User: How does the starting minibinder sit on its target, a pentapeptide repeat protein from Bacillota?

Target: MWKLFCNELRDFTLSGNYSFDGAKNIEVHNAKLLSKDAFWNCENVTVYDSLIIGEYLGWNSKNVRFVNCTIDSLQGMCYMDNVELENCKLLNTTLAFEYSTVKADIVSTIDSITNPYEGMIRAEEIKEIIFEEAYVDPAKTKIETREVLA

Starting design: MEKKIKFVLGDNENILTLNDITITKVSFEDDDDDDYTYLVIEDDDTTKRISFSKKKDRKVEIL

In silico complex, binder last:
Amino acid sequence: MWKLFCNELRDFTLSGNYSFDGAKNIEVHNAKLLSKDAFWNCENVTVYDSLIIGEYLGWNSKNVRFVNCTIDSLQGMCYMDNVELENCKLLNTTLAFEYSTVKADIVSTIDSITNPYEGMIRAEEIKEIIFEEAYVDPAKTKIETREVLA
Amino acid sequence: MEKKIKFVLGDNENILTLNDITITKVSFEDDDDDDYTYLVIEDDDTTKRISFSKKKDRKVEIL
Repeated sequence: MWKLFCNELRDFTLSGNYSFDGAKNIEVHNAKLLSKDAFWNCENVTVYDSLIIGEYLGWNSKNVRFVNCTIDSLQGMCYMDNVELENCKLLNTTLAFEYSTVKADIVSTIDSITNPYEGMIRAEEIKEIIFEEAYVDPAKTKIETREVLA
Repeated sequence: MEKKIKFVLGDNENILTLNDITITKVSFEDDDDDDYTYLVIEDDDTTKRISFSKKKDRKVEIL
């Protein structure tokens, strides 16, 4: 049972490198997170209504959820055990989700995804999908796209 | 009103800018277990604790 919890932080801007490295059991609301390597080595983190800019978002983390966020992250959300995105926009986010288990509902285009381990990725469009079958089984990741008629 | 907190956890320096808040005290508070520490942010009415994996060097100050 999670005892609650003044583990909530809202209405802030964070800048630096390795921001929230090793953070556990936190909830973030309405933030601007301007950091390389944000949320590395985290566990049980939920981020709402936030802008996240910086490469390598979320590496080596477990149970991370982004809700209604805008994310700009080169090689973002790789090496994650259970990353979830709900109603998120991805900007300039390339080679995403590598070696992650992922459940994503993305309301934008994704520039590229690479070698997700397992899960589901739903987006408006995915410009490049890379599977290296020596390392991952493509059948374990369901990919759904939706395109708006011009 | 904007407040800035600088905190160091291991080799990582971060600046946290909080809007519309009066902050009276910041500190790191270790858990009874050796594995965790908390960044503690206090104002007149509330205390927030953000848990991190414990690192040797832990410093925080209000800028």

Expert: All structures and binding outcomes here are computed, not measured. Binder strand 2 pairs with the target's Thr13 and Ser15, and strand 5 with its Cys6, Gly22 and Lys24. Hydrophobic binder side chains cover the target's Leu9, Phe12, Leu14 and Phe20.

User: The first trial is S53P. Ser53, on strand 5, hydrogen-bonds to the backbone of the target's Gly22. Does the replacement help or hurt?

Expert: Neither, by prediction. Proline, lacking an amide hydrogen, rests on Gly22 without the hydrogen bonds. Packing may offset their loss.

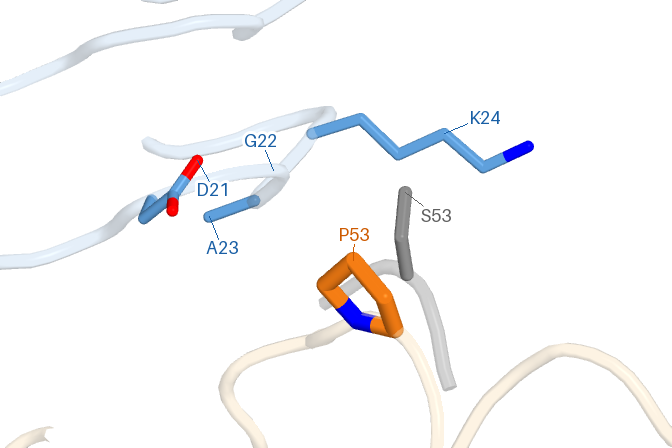
S53P by Gly22 and Lys24, with the old side chain gray, the new one orange and target residues blue. Each close-up shows one of several predicted models, with close polar atoms joined by dashes; the text goes by what most predictions agree on, which may be fewer bonds.

User: Does S53Q, replacing that same serine, bind more tightly than the starting design?

Expert: No, predicted binding is essentially unchanged. Glutamine keeps the backbone pairing and packs on the target's Gly22, so the serine hydroxyl seems dispensable.

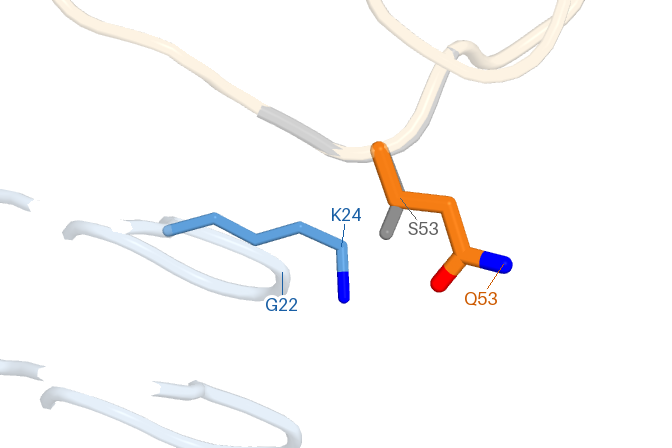
S53Q beside the target's Gly22 and Lys24.

User: K48I, R49Y and S51P come together on strand 5. Lys48 grazes the target's Cys6, Glu8 and Leu9; Arg49 pairs with its Cys6, and Ser51 with its Lys24. Does this variant retain less affinity?

Expert: Yes, it is predicted to retain less, and no reliable pose emerges. Proline could break the strand pairing, but no replacement is isolated.

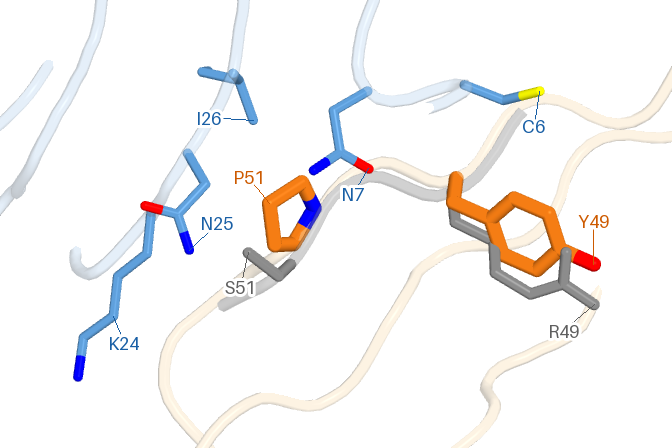
S51P and R49Y laid onto the earlier pose, near the target's Cys6 and Lys24.

User: R49N alone replaces the arginine paired with the target's Cys6. Does it help or hurt?

Expert: Neither, in the prediction. Asparagine only brushes the target's Lys3, Cys6 and Asn7, suggesting arginine contributes little.

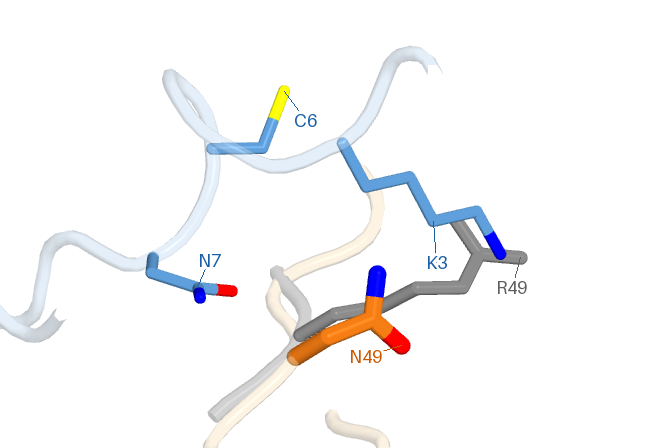
R49N near the target's Lys3, Cys6 and Asn7.

User: Leu16, on strand 2, packs against the target's Leu9, Phe12 and Leu14. Does L16R bind more tightly?

Expert: No, predicted binding is weaker, with no dependable pose. This hydrophobic patch probably cannot accommodate a charge.

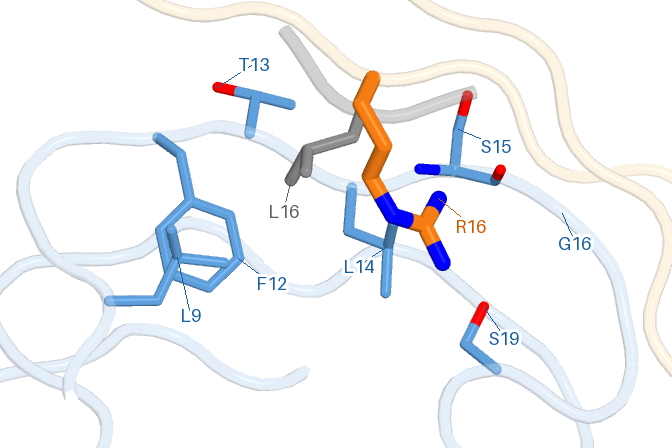
L16R laid onto the earlier pose, by the target's Leu9, Phe12 and Leu14.

User: L16P replaces that leucine, while T47F replaces a threonine grazing the target's Cys6. Is less affinity retained?

Expert: Yes, less is expected, and the pose is uncertain. Proline may disrupt strand 2, though T47F could contribute.

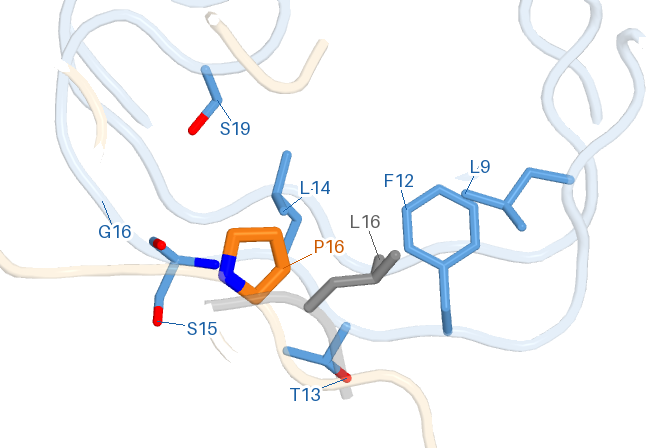
L16P laid onto the earlier pose, by the target's Phe12 and Leu14.

User: Leu18, in a loop, packs on the target's Leu9 and Phe12. Does L18F help or hurt?

Expert: It is predicted to help, giving the best design so far. Phenylalanine keeps both partners, and its ring plausibly covers them more fully. Binder Ser53 gains a hydrogen bond to the target's Lys24, while binder Tyr36 loses one.

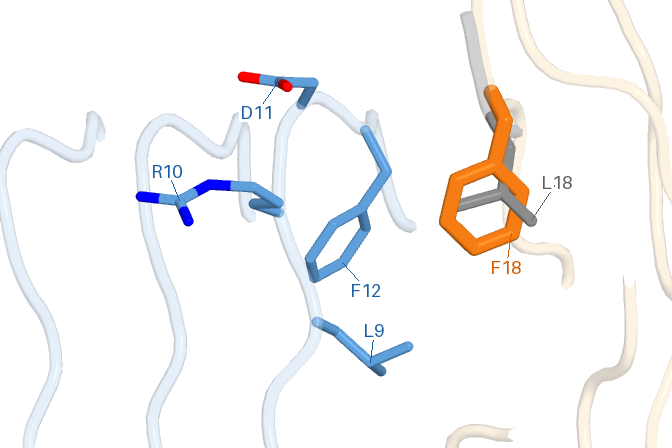
L18F against the target's Leu9 and Phe12.

User: On that design, Ser53 bonds to the target's Gly22 and Lys24. Does S53G bind more tightly?

Expert: Yes, modelled binding is tighter, and S53G carries forward. Glycine keeps only the Gly22 pairing, while binder Asn14 and Lys55 gain hydrogen bonds to the target's backbone at Asn17 and Asp21. Added flexibility may let the binder settle.

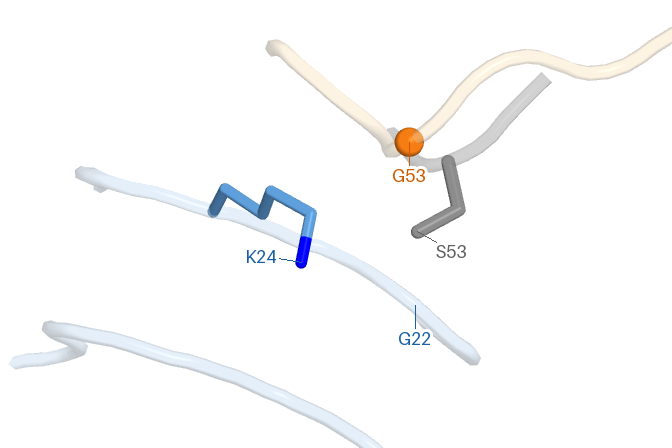
S53G beside the target's Gly22 and Lys24.

User: Next come L9R, E13Y and L16F. Binder Leu9 grazes the target's Asp21, Glu13 skims its Ser15 to Asn17, and Leu16 covers its Leu9, Phe12 and Leu14. Is less affinity retained?

Expert: No, predicted affinity is about the same, so none is kept. Arg9 bonds to the target's Asp21 backbone, Tyr13 pairs with its Asn17, and Phe16 packs on its Phe12, Leu14 and Phe20. Contacts lost at binder Ser51, Phe52 and Lys55 may cancel these gains.

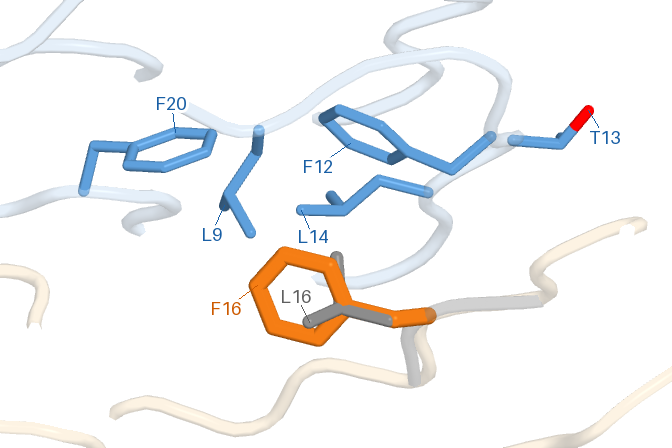
L16F among the target's Phe12, Leu14 and Phe20.

User: Phe7, on strand 1, now has no steady target contact, and Arg49 just brushes the target's Asn7. Do F7Y and R49Y help or hurt?

Expert: Together they help, by prediction, and both are kept. Tyr7 hydrogen-bonds to the target's Phe20 backbone; Tyr49 packs on its Trp2 and Cys6 and pairs with Cys6. Either could explain the gain, which comes despite binder Lys55 losing its salt bridge.

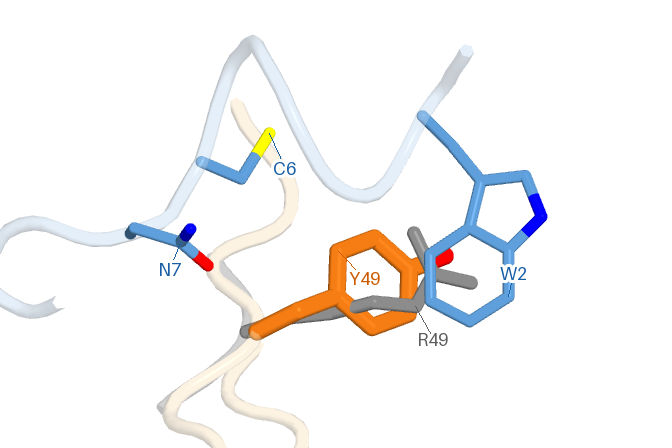
R49Y by the target's Trp2, Cys6 and Asn7.

User: Now M1G, N19P and I50V. Met1 makes no lasting contact, Asn19 pairs with the target's Asp11, and Ile50 packs on its Leu9 and Ile26. Is binding tighter?

Expert: Yes, it is computed to be tighter, making this the best design so far. Gly1 stays free, Pro19 skims the target's Asp11 and Phe12, and Val50 adds its Phe20 to the earlier partners. Binder Glu13 also pairs with the target's Asn17. Valine may fit better, but the credit cannot be divided.

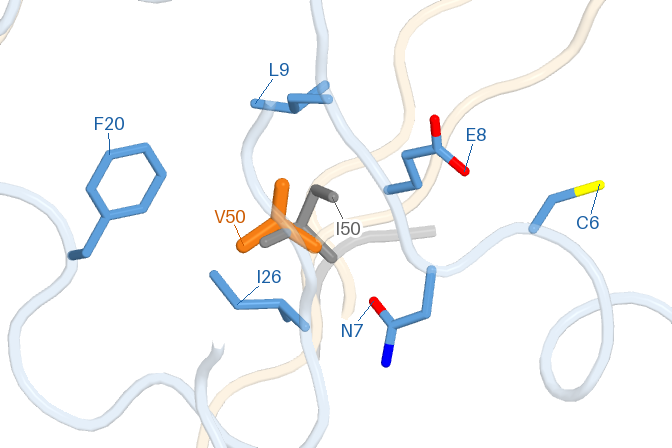
I50V among the target's Leu9, Phe20 and Ile26.

User: Phe18 covers the target's Leu9 and Phe12, while Tyr36, on strand 4, packs on its Lys24 and bonds to its Asn25. Do F18H and Y36M retain less affinity?

Expert: Yes, far less in the prediction. His18 bonds to the target's Arg10 backbone and keeps Phe12 but loses Leu9; Met36 keeps only Lys24. Either the reduced hydrophobic cover or the missing hydroxyl could matter.

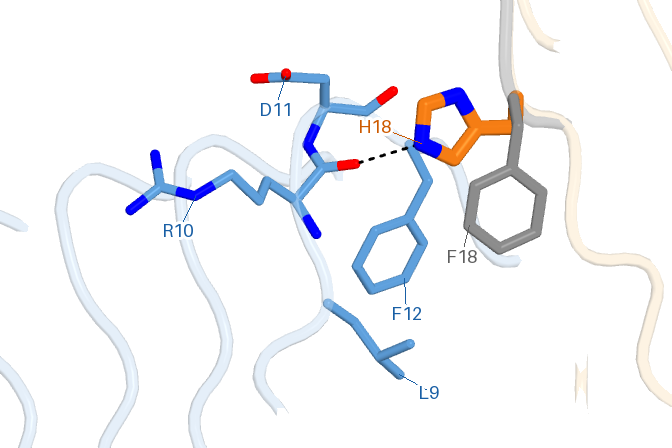
F18H near the target's Leu9, Arg10 and Phe12.

User: Tyr49 rests on the target's Trp2. Does Y49M help or hurt?

Expert: It is predicted to hurt badly. Methionine leaves Trp2 and merely grazes the target's Asn7 and Glu8, while binder Phe18 loses the target's Leu9. The aromatic contact probably anchors this end.

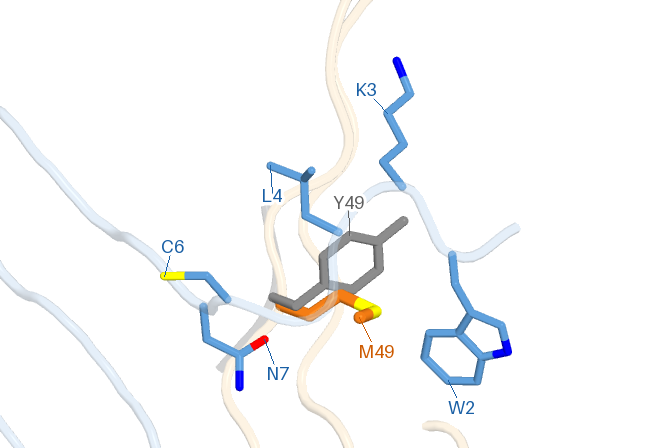
Y49M near the target's Trp2, Cys6 and Asn7.

User: Tyr7 bonds to the target's Phe20 backbone, and Leu16 packs on its Phe12 and Leu14. Do Y7F and L16K tighten binding?

Expert: No, predicted binding is much weaker, without a trustworthy pose. Lysine likely clashes with the hydrophobic patch, as arginine seems to, though losing the hydroxyl may also count.

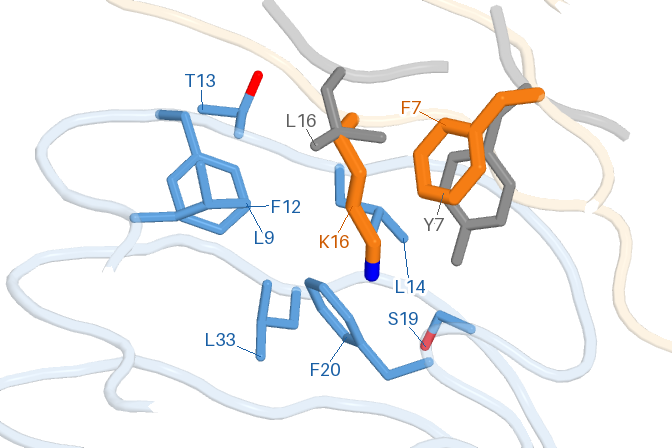
L16K and Y7F laid onto the earlier pose, by the target's Phe12, Leu14 and Phe20.

User: Ser51 bonds to the target's Asn7 and Lys24, and Lys55, in a loop, to its Asp21 backbone. Do S51E and K55R retain less affinity?

Expert: Yes, less is expected. Glu51 pairs with and packs on Lys24 but drops serine's other hydrogen bonds, Arg55 hardly reaches Asp21, and binder Gly53 loses its pairing. Either longer side chain might unsettle this edge.

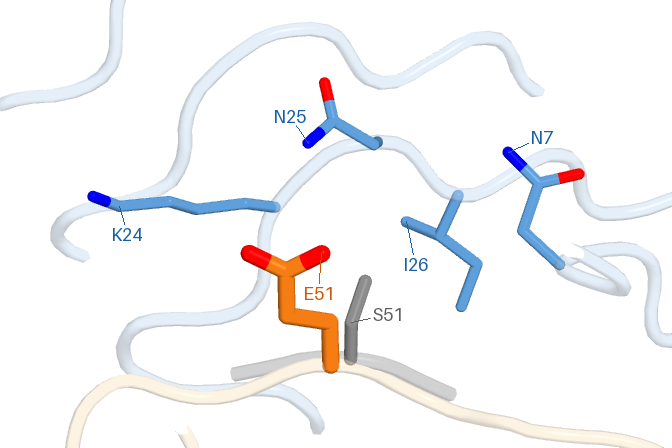
S51E by the target's Asn7 and Lys24.

User: Binder Leu9, on strand 1, lightly touches the target's Asp21. Does L9K help or hurt?

Expert: It hurts greatly, by prediction. Lysine forms a salt bridge with Asp21, but binder Tyr7 loses its bond to the target's Phe20. That trade may be costly; the variant carrying Arg9, which holds level, has no Tyr7 bond to lose.

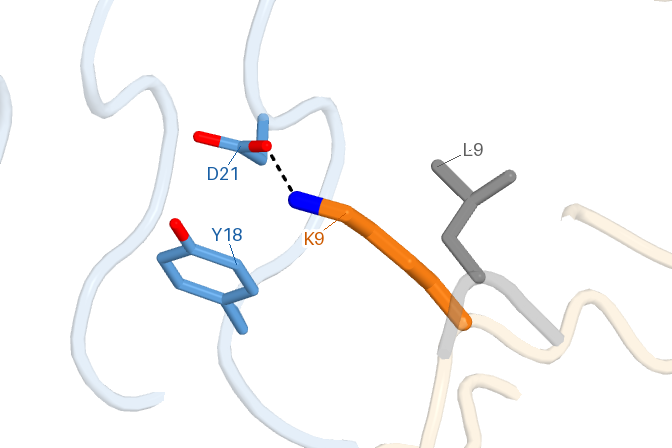
L9K near the target's Tyr18 and Asp21.

User: Does F18W, replacing the ring on the target's Leu9 and Phe12, bind more tightly?

Expert: No, modelled binding is weaker. Like histidine, tryptophan bonds to the target's Arg10 backbone and keeps Phe12 but loses Leu9. Covering both apparently matters more than that bond.

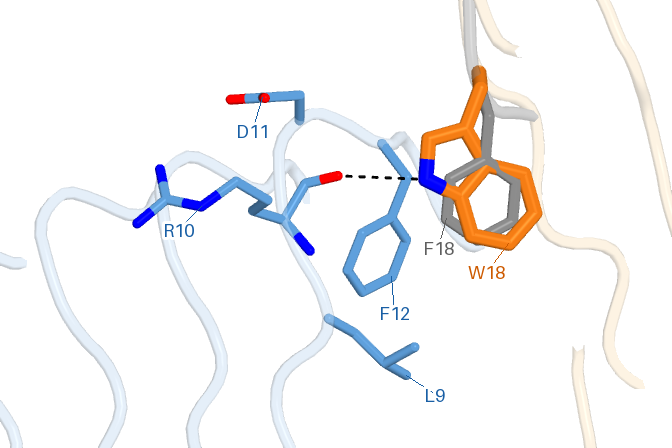
F18W near the target's Leu9, Arg10 and Phe12.

User: Which design is best overall, and what does this target want?

Expert: The design combining M1G, F7Y, L18F, N19P, R49Y, I50V and S53G is predicted to bind far better than the start, with a confidently modelled interface.

Final design: GEKKIKYVLGDNENILTFPDITITKVSFEDDDDDDYTYLVIEDDDTTKYVSFGKKKDRKVEIL

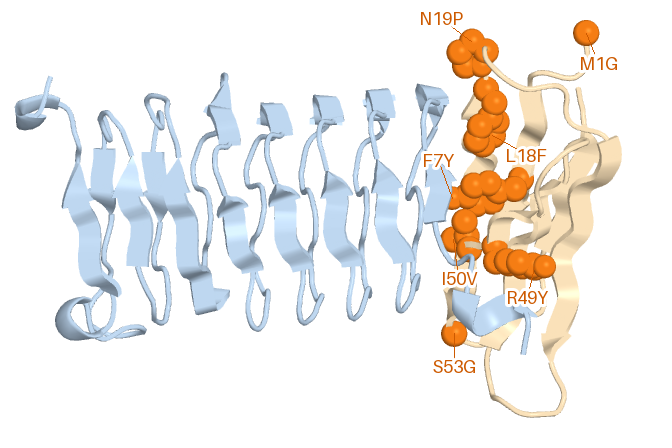
The final complex, target pale blue and binder pale orange, with changed side chains as orange spheres.

The predictions favor two paired binder strands, with hydrophobic side chains over the target's Leu9, Phe12, Leu14, Phe20 and Ile26. In the binder, that means leucine or possibly phenylalanine at 16, phenylalanine at 18 and 52, and valine at 50. They also favor tyrosine at 49 against the target's Trp2 and glycine at 53. Support for the hydrogen-bonding Tyr7, Tyr36 and Ser51 comes only from combined replacements.

They disfavor a positive charge at 16, methionine at 49, tryptophan or perhaps histidine at 18, lysine at 9, and probably proline at 16 or 51. A new polar contact appears to be a poor trade when it displaces hydrophobic packing or an existing bond to the target's backbone.